Mutations in a minibinder designed against a thermonuclease family protein

The target is a thermonuclease family protein from Alphaproteobacteria. Its site spans the N-terminal strand, a second strand, a neighbouring helix and adjoining loops. The binder is a 67-residue minibinder.

Target sequence: MDFRLLGIDAPEKRQLCGLKAGCWPCGKAAQDFLARALRGSDVQITLVKRRTYGRQVATAAIAGEDLGDRLIAAGLAIPQPQYLKNDPERAARYETSFAAARATSVGMHQGRWIEPARWRRGERLSCERPPSPRG

Starting binder sequence: MPERVFLRHATIIDVDGKTLDLPGAIFEIDNDNEPLRNTSFIIVDGYIVYAEVVDGKIVGLKRTERV

A model of the two together, with the target as the first chain:
């Protein structure tokens, strides 16, 4: 079964995020964070009626702790409140975790970052662009 | 390349409250060109078994490849 996590967006696999100088692989870090959280765990997956681009949407929890919220709290995802209109408690929880992550400069909040949706459309940080061969 | 992660157990709860228990499930994590996505399946007698879901409802299990 393929599914997307409800109400979050994470950096793409190849996406980099900014630091004071240069970039770091925040997309890979988000993937690695998920892998570490899931390994050897008991996961509860709750399906939702909504589909996004033909994909099933769900929430996931480990030991009662929402996995999407854990990503946001680590600065490895952003909330998508437009998809949480029917789940206002989750929307509020995700926003609280996002604000806390930003306030403590964790994960992608260590520097500048491009929204994953904008990155998918081709936007890049300067540190992501290779030097031009023509100068 | 998707990353495969071995779970101890996965429980899937559909929109009607129907549940499916998948002991020893495997997730594939692949966020290339898509929002974060996950695939879950188990191995039963050397076959991959996964939940078949339509419109948020569990409709059955599929068995695909021998491993």

All structures are predicted, and every effect comes from comparing modelled interfaces rather than from measurement. Each step mutates the current lead, initially the starting binder, and is judged against it.

Step 1 changes leucine 7 to tryptophan and arginine 8 to glutamine, which is predicted to leave the binder holding the target less tightly. Both lie in a loop. Leu7 rests against target Leu38 and Val43, while Arg8 forms a salt bridge with target Asp42 and a backbone hydrogen bond with Ser41. The replacements only graze the target, so poor fit, lost charge or both may be responsible.

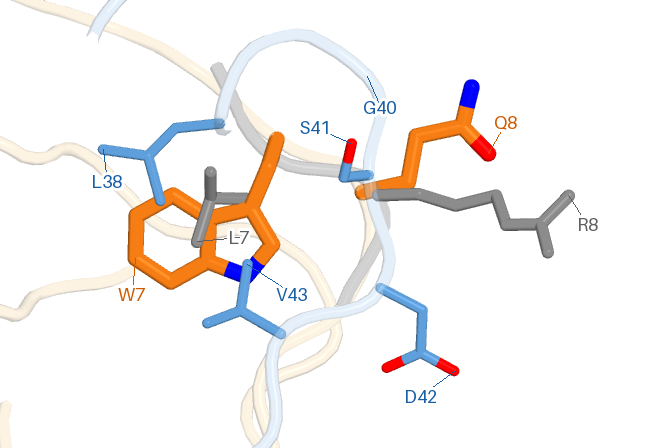
Leucine 7 to tryptophan and arginine 8 to glutamine near target Leu38, Asp42 and Val43, with old side chains gray, new ones orange and target residues blue. Dashes in these pictures mark polar contacts in a single prediction; a bond that most other predictions lack is treated as absent in the text.

Step 2 examines aspartate 32 to asparagine. Predicted binding is essentially unaffected. This loop aspartate leans on target Lys13, whereas the neutral amide makes no lasting contact, suggesting that the original contact contributes little.

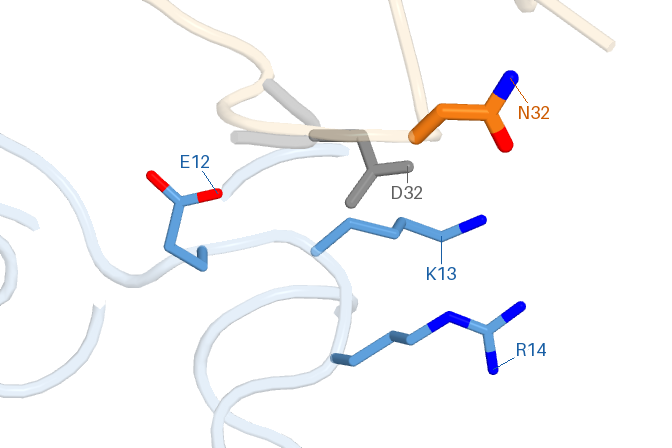
Aspartate 32 to asparagine near target Glu12, Lys13 and Arg14.

In step 3, with glutamate 3 to isoleucine, glutamate 34 to aspartate, arginine 37 to phenylalanine and threonine 39 to serine, the binder is expected to bind about as strongly. Ile3 trades a salt bridge with target Arg39 for contact with Gln31 and Ala35. Asp34 pairs with target Arg4 and Arg120 instead of Arg55. Phe37 gives up a salt bridge with target Asp2 to reach hydrophobic Phe3, Leu5, Leu34 and Leu38, and position 39 stays peripheral. Gains and losses may cancel.

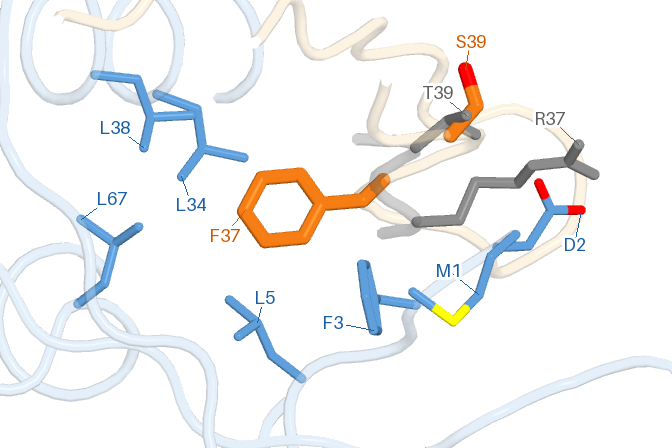
Arginine 37 to phenylalanine and threonine 39 to serine near target Asp2, Phe3, Leu5, Leu34 and Leu38.

For step 4, alanine 10 to proline, the predicted outcome is a loss. Either residue only brushes target Val43, but the binder's Val5 loses contact with target Leu38 and its Leu7 with Val43. Proline restricts the backbone and may distort this second binder strand, which pairs with the target.

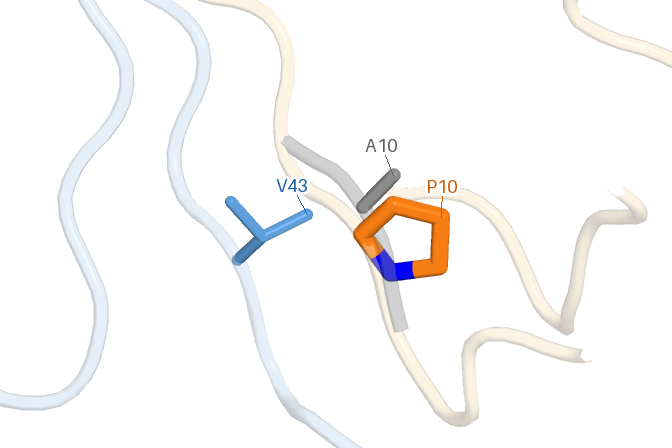
Alanine 10 to proline beside target Val43.

Step 5, aspartate 14 to glutamate with aspartate 32 to threonine, probably loosens binding, according to the prediction. Position 14, in the second strand, remains at the fringe of target Leu47, and Thr32 loses the contact with target Lys13. Asparagine lost that contact harmlessly, so the contacts offer no clear explanation.

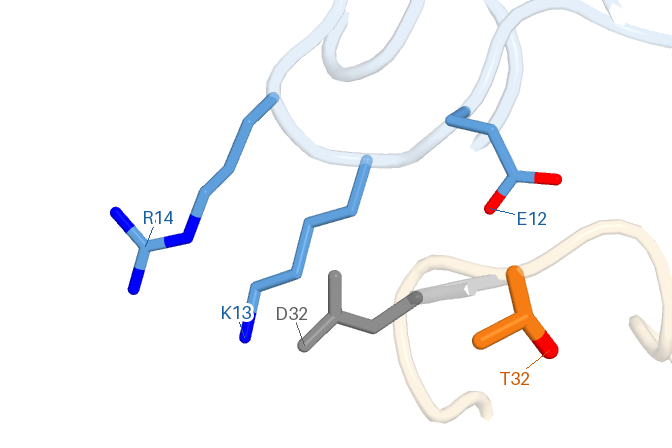
Aspartate 32 to threonine near target Glu12, Lys13 and Arg14.

Step 6 examines aspartate 32 to glutamate. Predicted binding is enhanced. Where aspartate merely lies against target Lys13, glutamate forms salt bridges with Lys13 and Arg14. The extra methylene apparently brings the carboxylate within reach of this basic loop. This variant becomes the current lead.

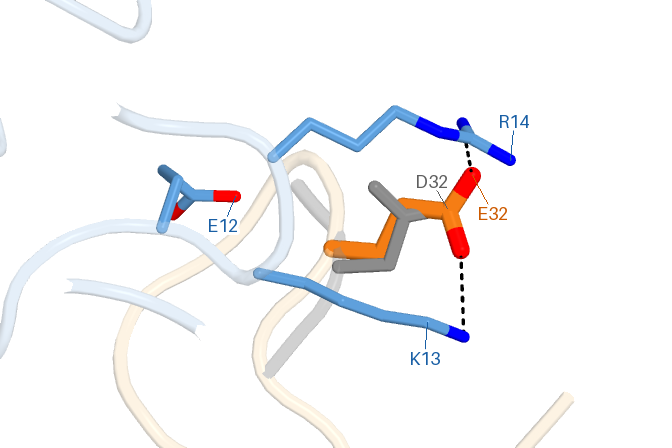
Aspartate 32 to glutamate near target Glu12, Lys13 and Arg14.

With arginine 8 to methionine and leucine 36 to proline in step 7, the binder is expected to bind far less strongly. Met8 keeps the backbone bond to target Ser41 but cannot form the salt bridge with Asp42. Pro36 touches target Arg120 instead of Leu34, and nearby loop hydrogen bonds to target Pro11 and Glu12 disappear. Either the missing charge or a reshaped loop could account for this.

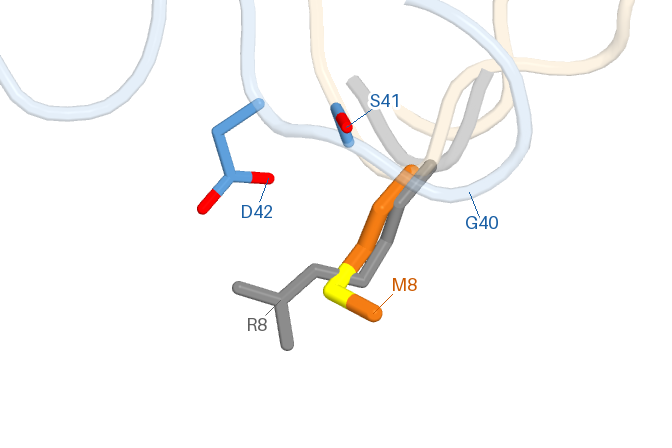
Arginine 8 to methionine near target Gly40, Ser41 and Asp42.

The predicted outcome of step 8, aspartate 14 to threonine, is a large loss. Both residues scarcely meet target Leu47. Elsewhere, binder Tyr50 loses contact with target Met1 while other contacts appear. These shifts do not readily explain so large an effect.

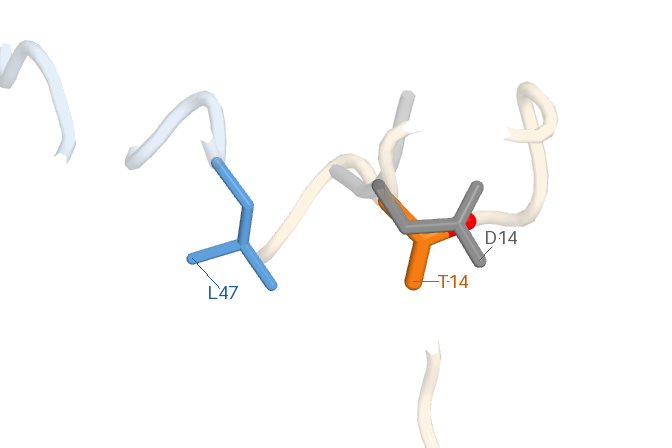
Aspartate 14 to threonine beside target Leu47.

Step 9 changes histidine 9 to serine and tyrosine 50 to lysine, and the model suggests tighter binding. Ser9 retains the backbone bonds to target Ser41 and Val43 and adds a hydrogen bond to Asp42. Lys50, in the sixth strand, exchanges contact with target Met1 for a salt bridge to Asp2, which binder Arg37 relinquishes. Both plausibly suit these acidic partners, and they are carried forward together.

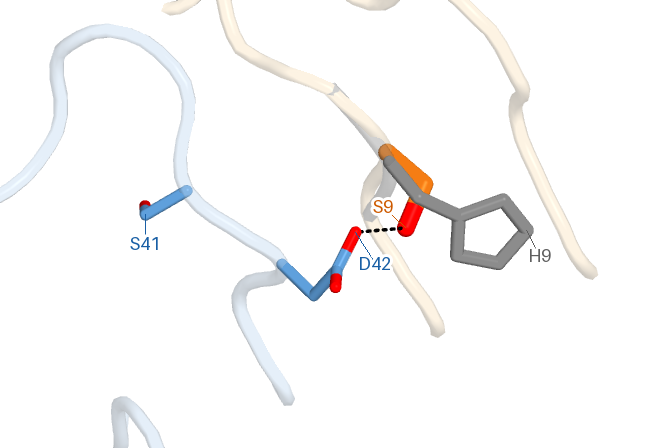
Histidine 9 to serine near target Ser41 and Asp42.

Step 10 examines glutamate 3 to lysine, glutamate 34 to isoleucine, arginine 37 to lysine and serine 40 to leucine. Computed binding is enhanced. In the first strand, Lys3 turns a like-charge approach to target Asp32 into a salt bridge and lies against Ala35. Lys37 pairs with target Asp2, whereas arginine sat near the similarly charged Arg55. Ile34 forfeits salt bridges with target Arg4 and Arg55, and Leu40 preserves the backbone bond to target Met1. Better charge matching is a likely reason, although no mutation is isolated. All four enter the current lead.

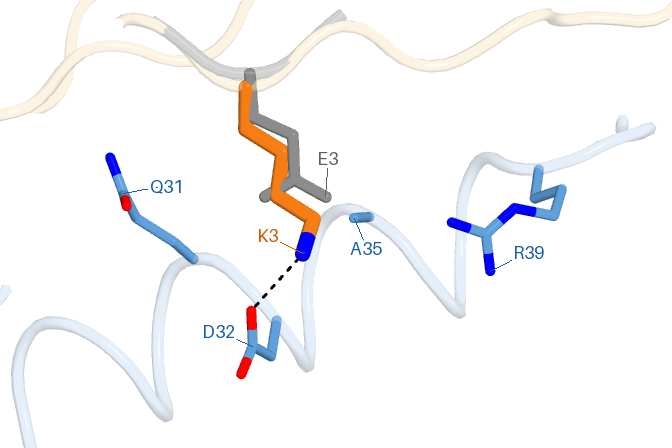
Glutamate 3 to lysine near target Gln31, Asp32, Ala35 and Arg39.

If asparagine 38 is changed to leucine, as in step 11, the binder is predicted to bind about as strongly. This fifth-strand position keeps its backbone bond and side-chain contact with target Phe3, and leucine also reaches Leu5. The added hydrophobic contact seems to bring little benefit.

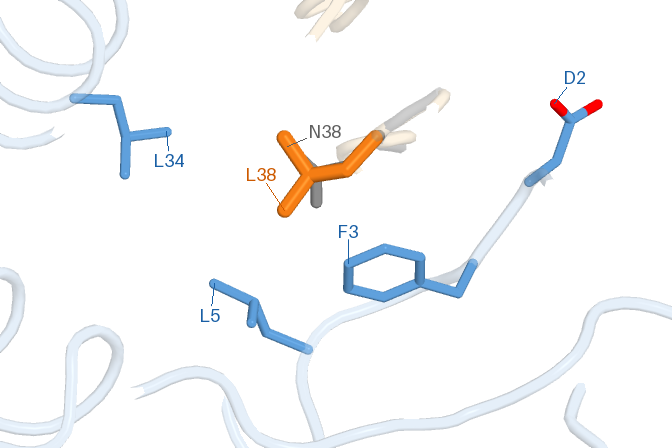
Asparagine 38 to leucine near target Phe3, Leu5 and Leu34.

For step 12, alanine 10 to glutamine, isoleucine 34 to arginine, leucine 36 to aspartate and leucine 40 to isoleucine, the predicted outcome is a large loss. The model cannot place this variant reliably, so its contacts are unknown. Judging from the current lead, Asp36 might put a charge near hydrophobic target Leu5 and Ile8, and Arg34 might be repelled by target Arg120.

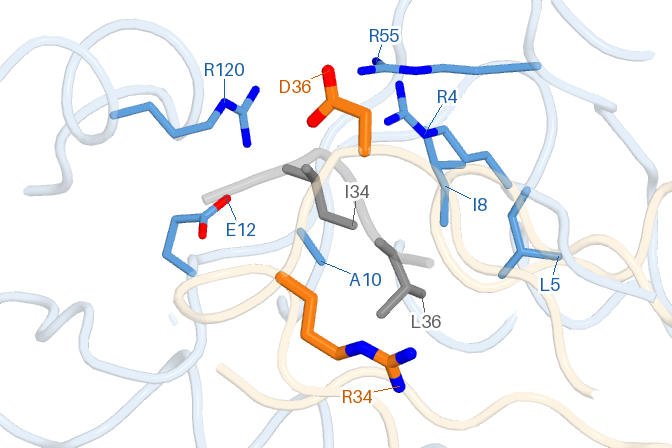
Leucine 36 to aspartate and isoleucine 34 to arginine, overlaid on the earlier design's pose, near target Arg4, Leu5, Ile8 and Arg120.

Step 13, isoleucine 13 to glutamine, is expected to leave the binder holding on much less tightly. The backbone bonds to target Ile45 and Leu47 persist, though a distant bond from binder Asn33 to target Glu12 is lost. Local contacts do not explain the drop, but beta-branched isoleucine may stabilize the pairing strand better.

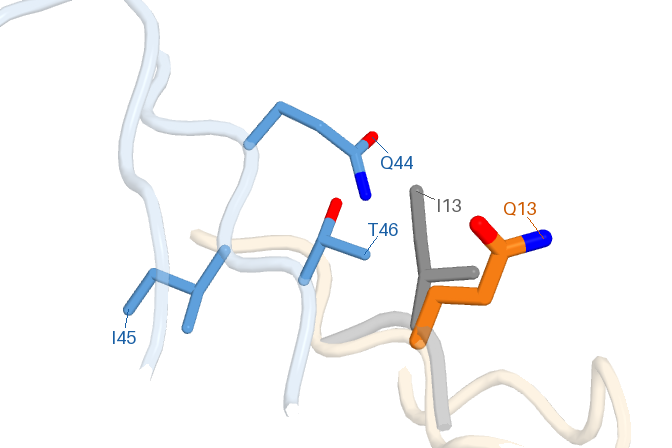
Isoleucine 13 to glutamine near target Gln44, Ile45 and Thr46.

Step 14 examines phenylalanine 6 to glycine. Modelled binding is essentially unaffected. This first-strand residue engages target Gly40 through a backbone hydrogen bond that glycine also makes, so the ring appears dispensable to the interface.

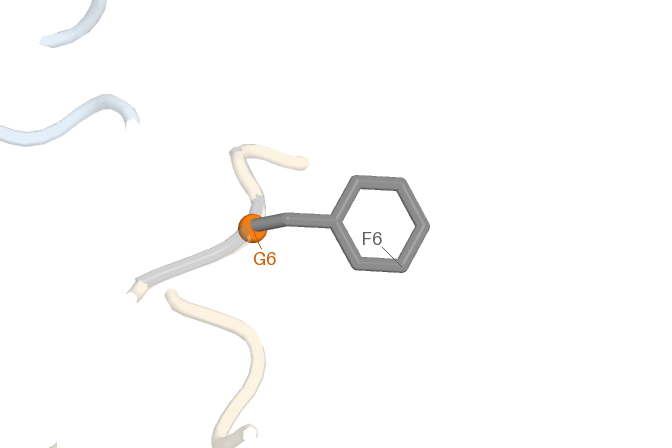
Phenylalanine 6 to glycine, with no target residue close enough to be drawn.

With asparagine 38 to leucine and valine 59 to leucine in step 15, the binder should bind about as strongly in the model. Binder Leu38 again adds contact with target Leu5, while position 59, in the seventh strand, has no persistent target partner with either side chain.

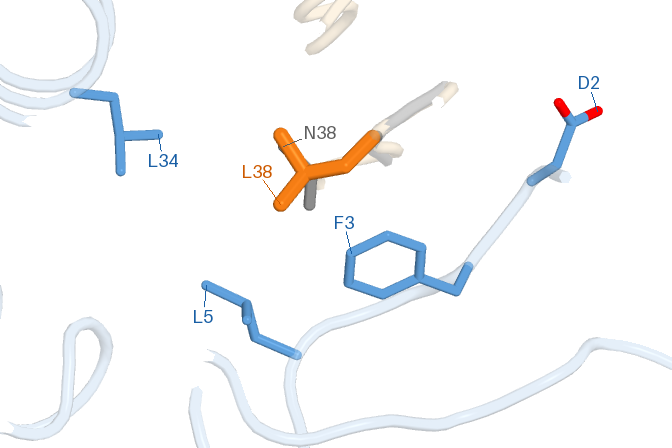
Asparagine 38 to leucine beside target Asp2, Phe3, Leu5 and Leu34.

The predicted outcome of step 16, leucine 7 to aspartate with glutamate 32 to aspartate, is a large loss. Asp7 abandons hydrophobic target Leu38 and Val43, and its neighbours lose their backbone-to-backbone bonds with target Gly40 and Ser41. The shorter acid at position 32 loses the salt bridges with target Lys13 and Arg14 and approaches acidic Glu12. This reverses step 6, so both mutations may contribute.

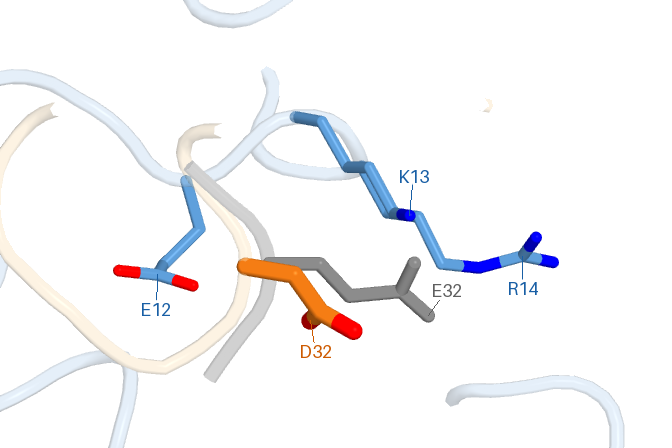
Glutamate 32 to aspartate near target Glu12, Lys13 and Arg14.

Step 17 combines phenylalanine 27 to methionine, isoleucine 34 to aspartate, lysine 37 to serine and asparagine 38 to leucine, and is predicted to leave binding about as tight. Met27, in the fourth strand, preserves contact with target Phe3 and Leu38. Asp34 gains a salt bridge with target Arg4 but nears Asp9, Ser37 loses the bridge to target Asp2, and the new leucine reaches target Leu5. These exchanges appear to balance.

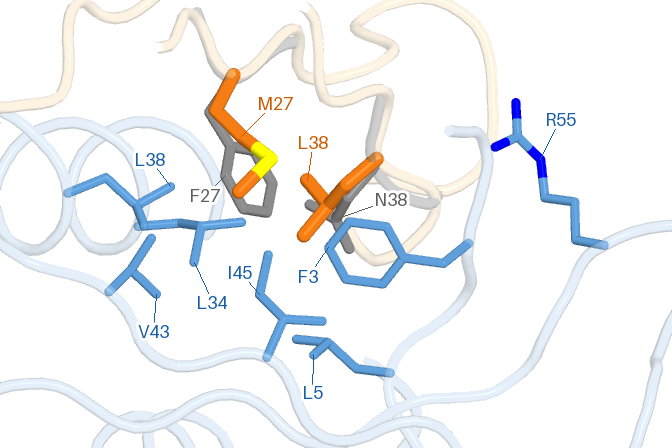
Asparagine 38 to leucine and phenylalanine 27 to methionine near target Phe3, Leu5, Leu38 and Arg55.

Step 18 examines phenylalanine 27 to alanine with asparagine 33 to glutamine. Predicted binding is greatly diminished. Ala27 no longer reaches target Phe3 and Leu38, Gln33 loses the hydrogen bond to target Glu12, and binder Glu32 parts from target Arg14. Since methionine was tolerated, lost hydrophobic bulk is a plausible cause, as is the disturbed loop.

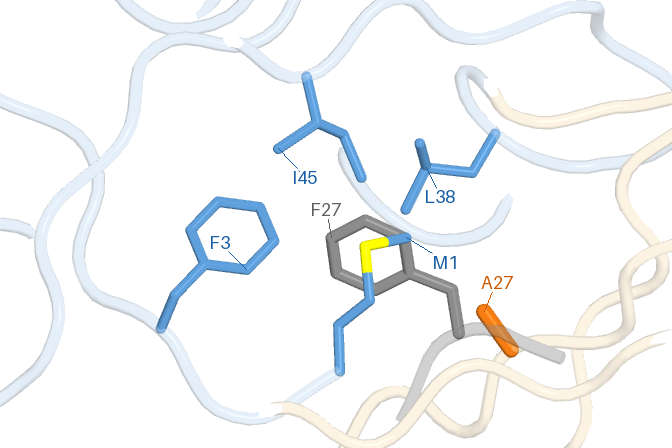
Phenylalanine 27 to alanine near target Met1, Phe3, Leu38 and Ile45.

The best design is the lead from step 10, carrying the mutations of steps 6, 9 and 10. Its modelled interface is confident, and it is predicted to bind far better than the starting binder.

Final binder sequence: MPKRVFLRSATIIDVDGKTLDLPGAIFEIDNENIPLKNTLFIIVDGYIVKAEVVDGKIVGLKRTERV

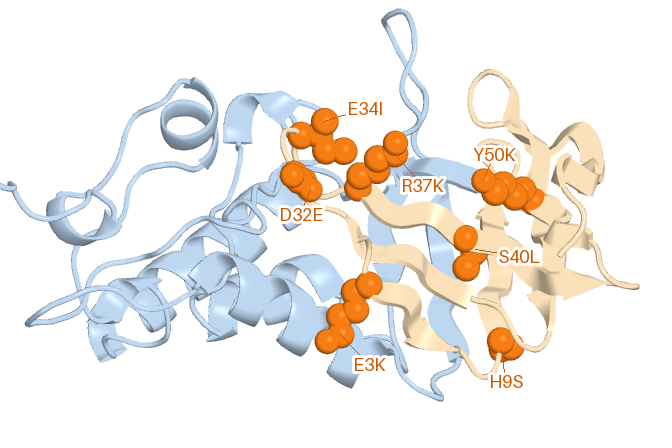
The final complex, with the target pale blue, the binder pale orange and side chains that differ from the start as orange spheres.

The predictions favor a binder whose backbone pairs with both target strands, through binder positions 6 to 13 along target Gly40 to Leu47, and positions 38 and 40 along target Phe3 and Met1. They favor leucine at binder position 7 and a large hydrophobic residue at 27, covering target Phe3, Leu38 and Val43, and keeping Ile13 and Asp14, for less clear reasons.

Around this core, the best-supported gain is glutamate at binder position 32, long enough to reach target Lys13 and Arg14. Combined mutations also support Lys3 opposite target Asp32, Arg8 and Ser9 at target Asp42, and Lys37 and Lys50 near target Asp2. Binder positions 6, 38 and 59 tolerate the changes tried. The predictions argue against proline in the second strand and, less certainly, against tryptophan or aspartate at 7, a neutral residue at 8, alanine at 27, and proline or aspartate at 36.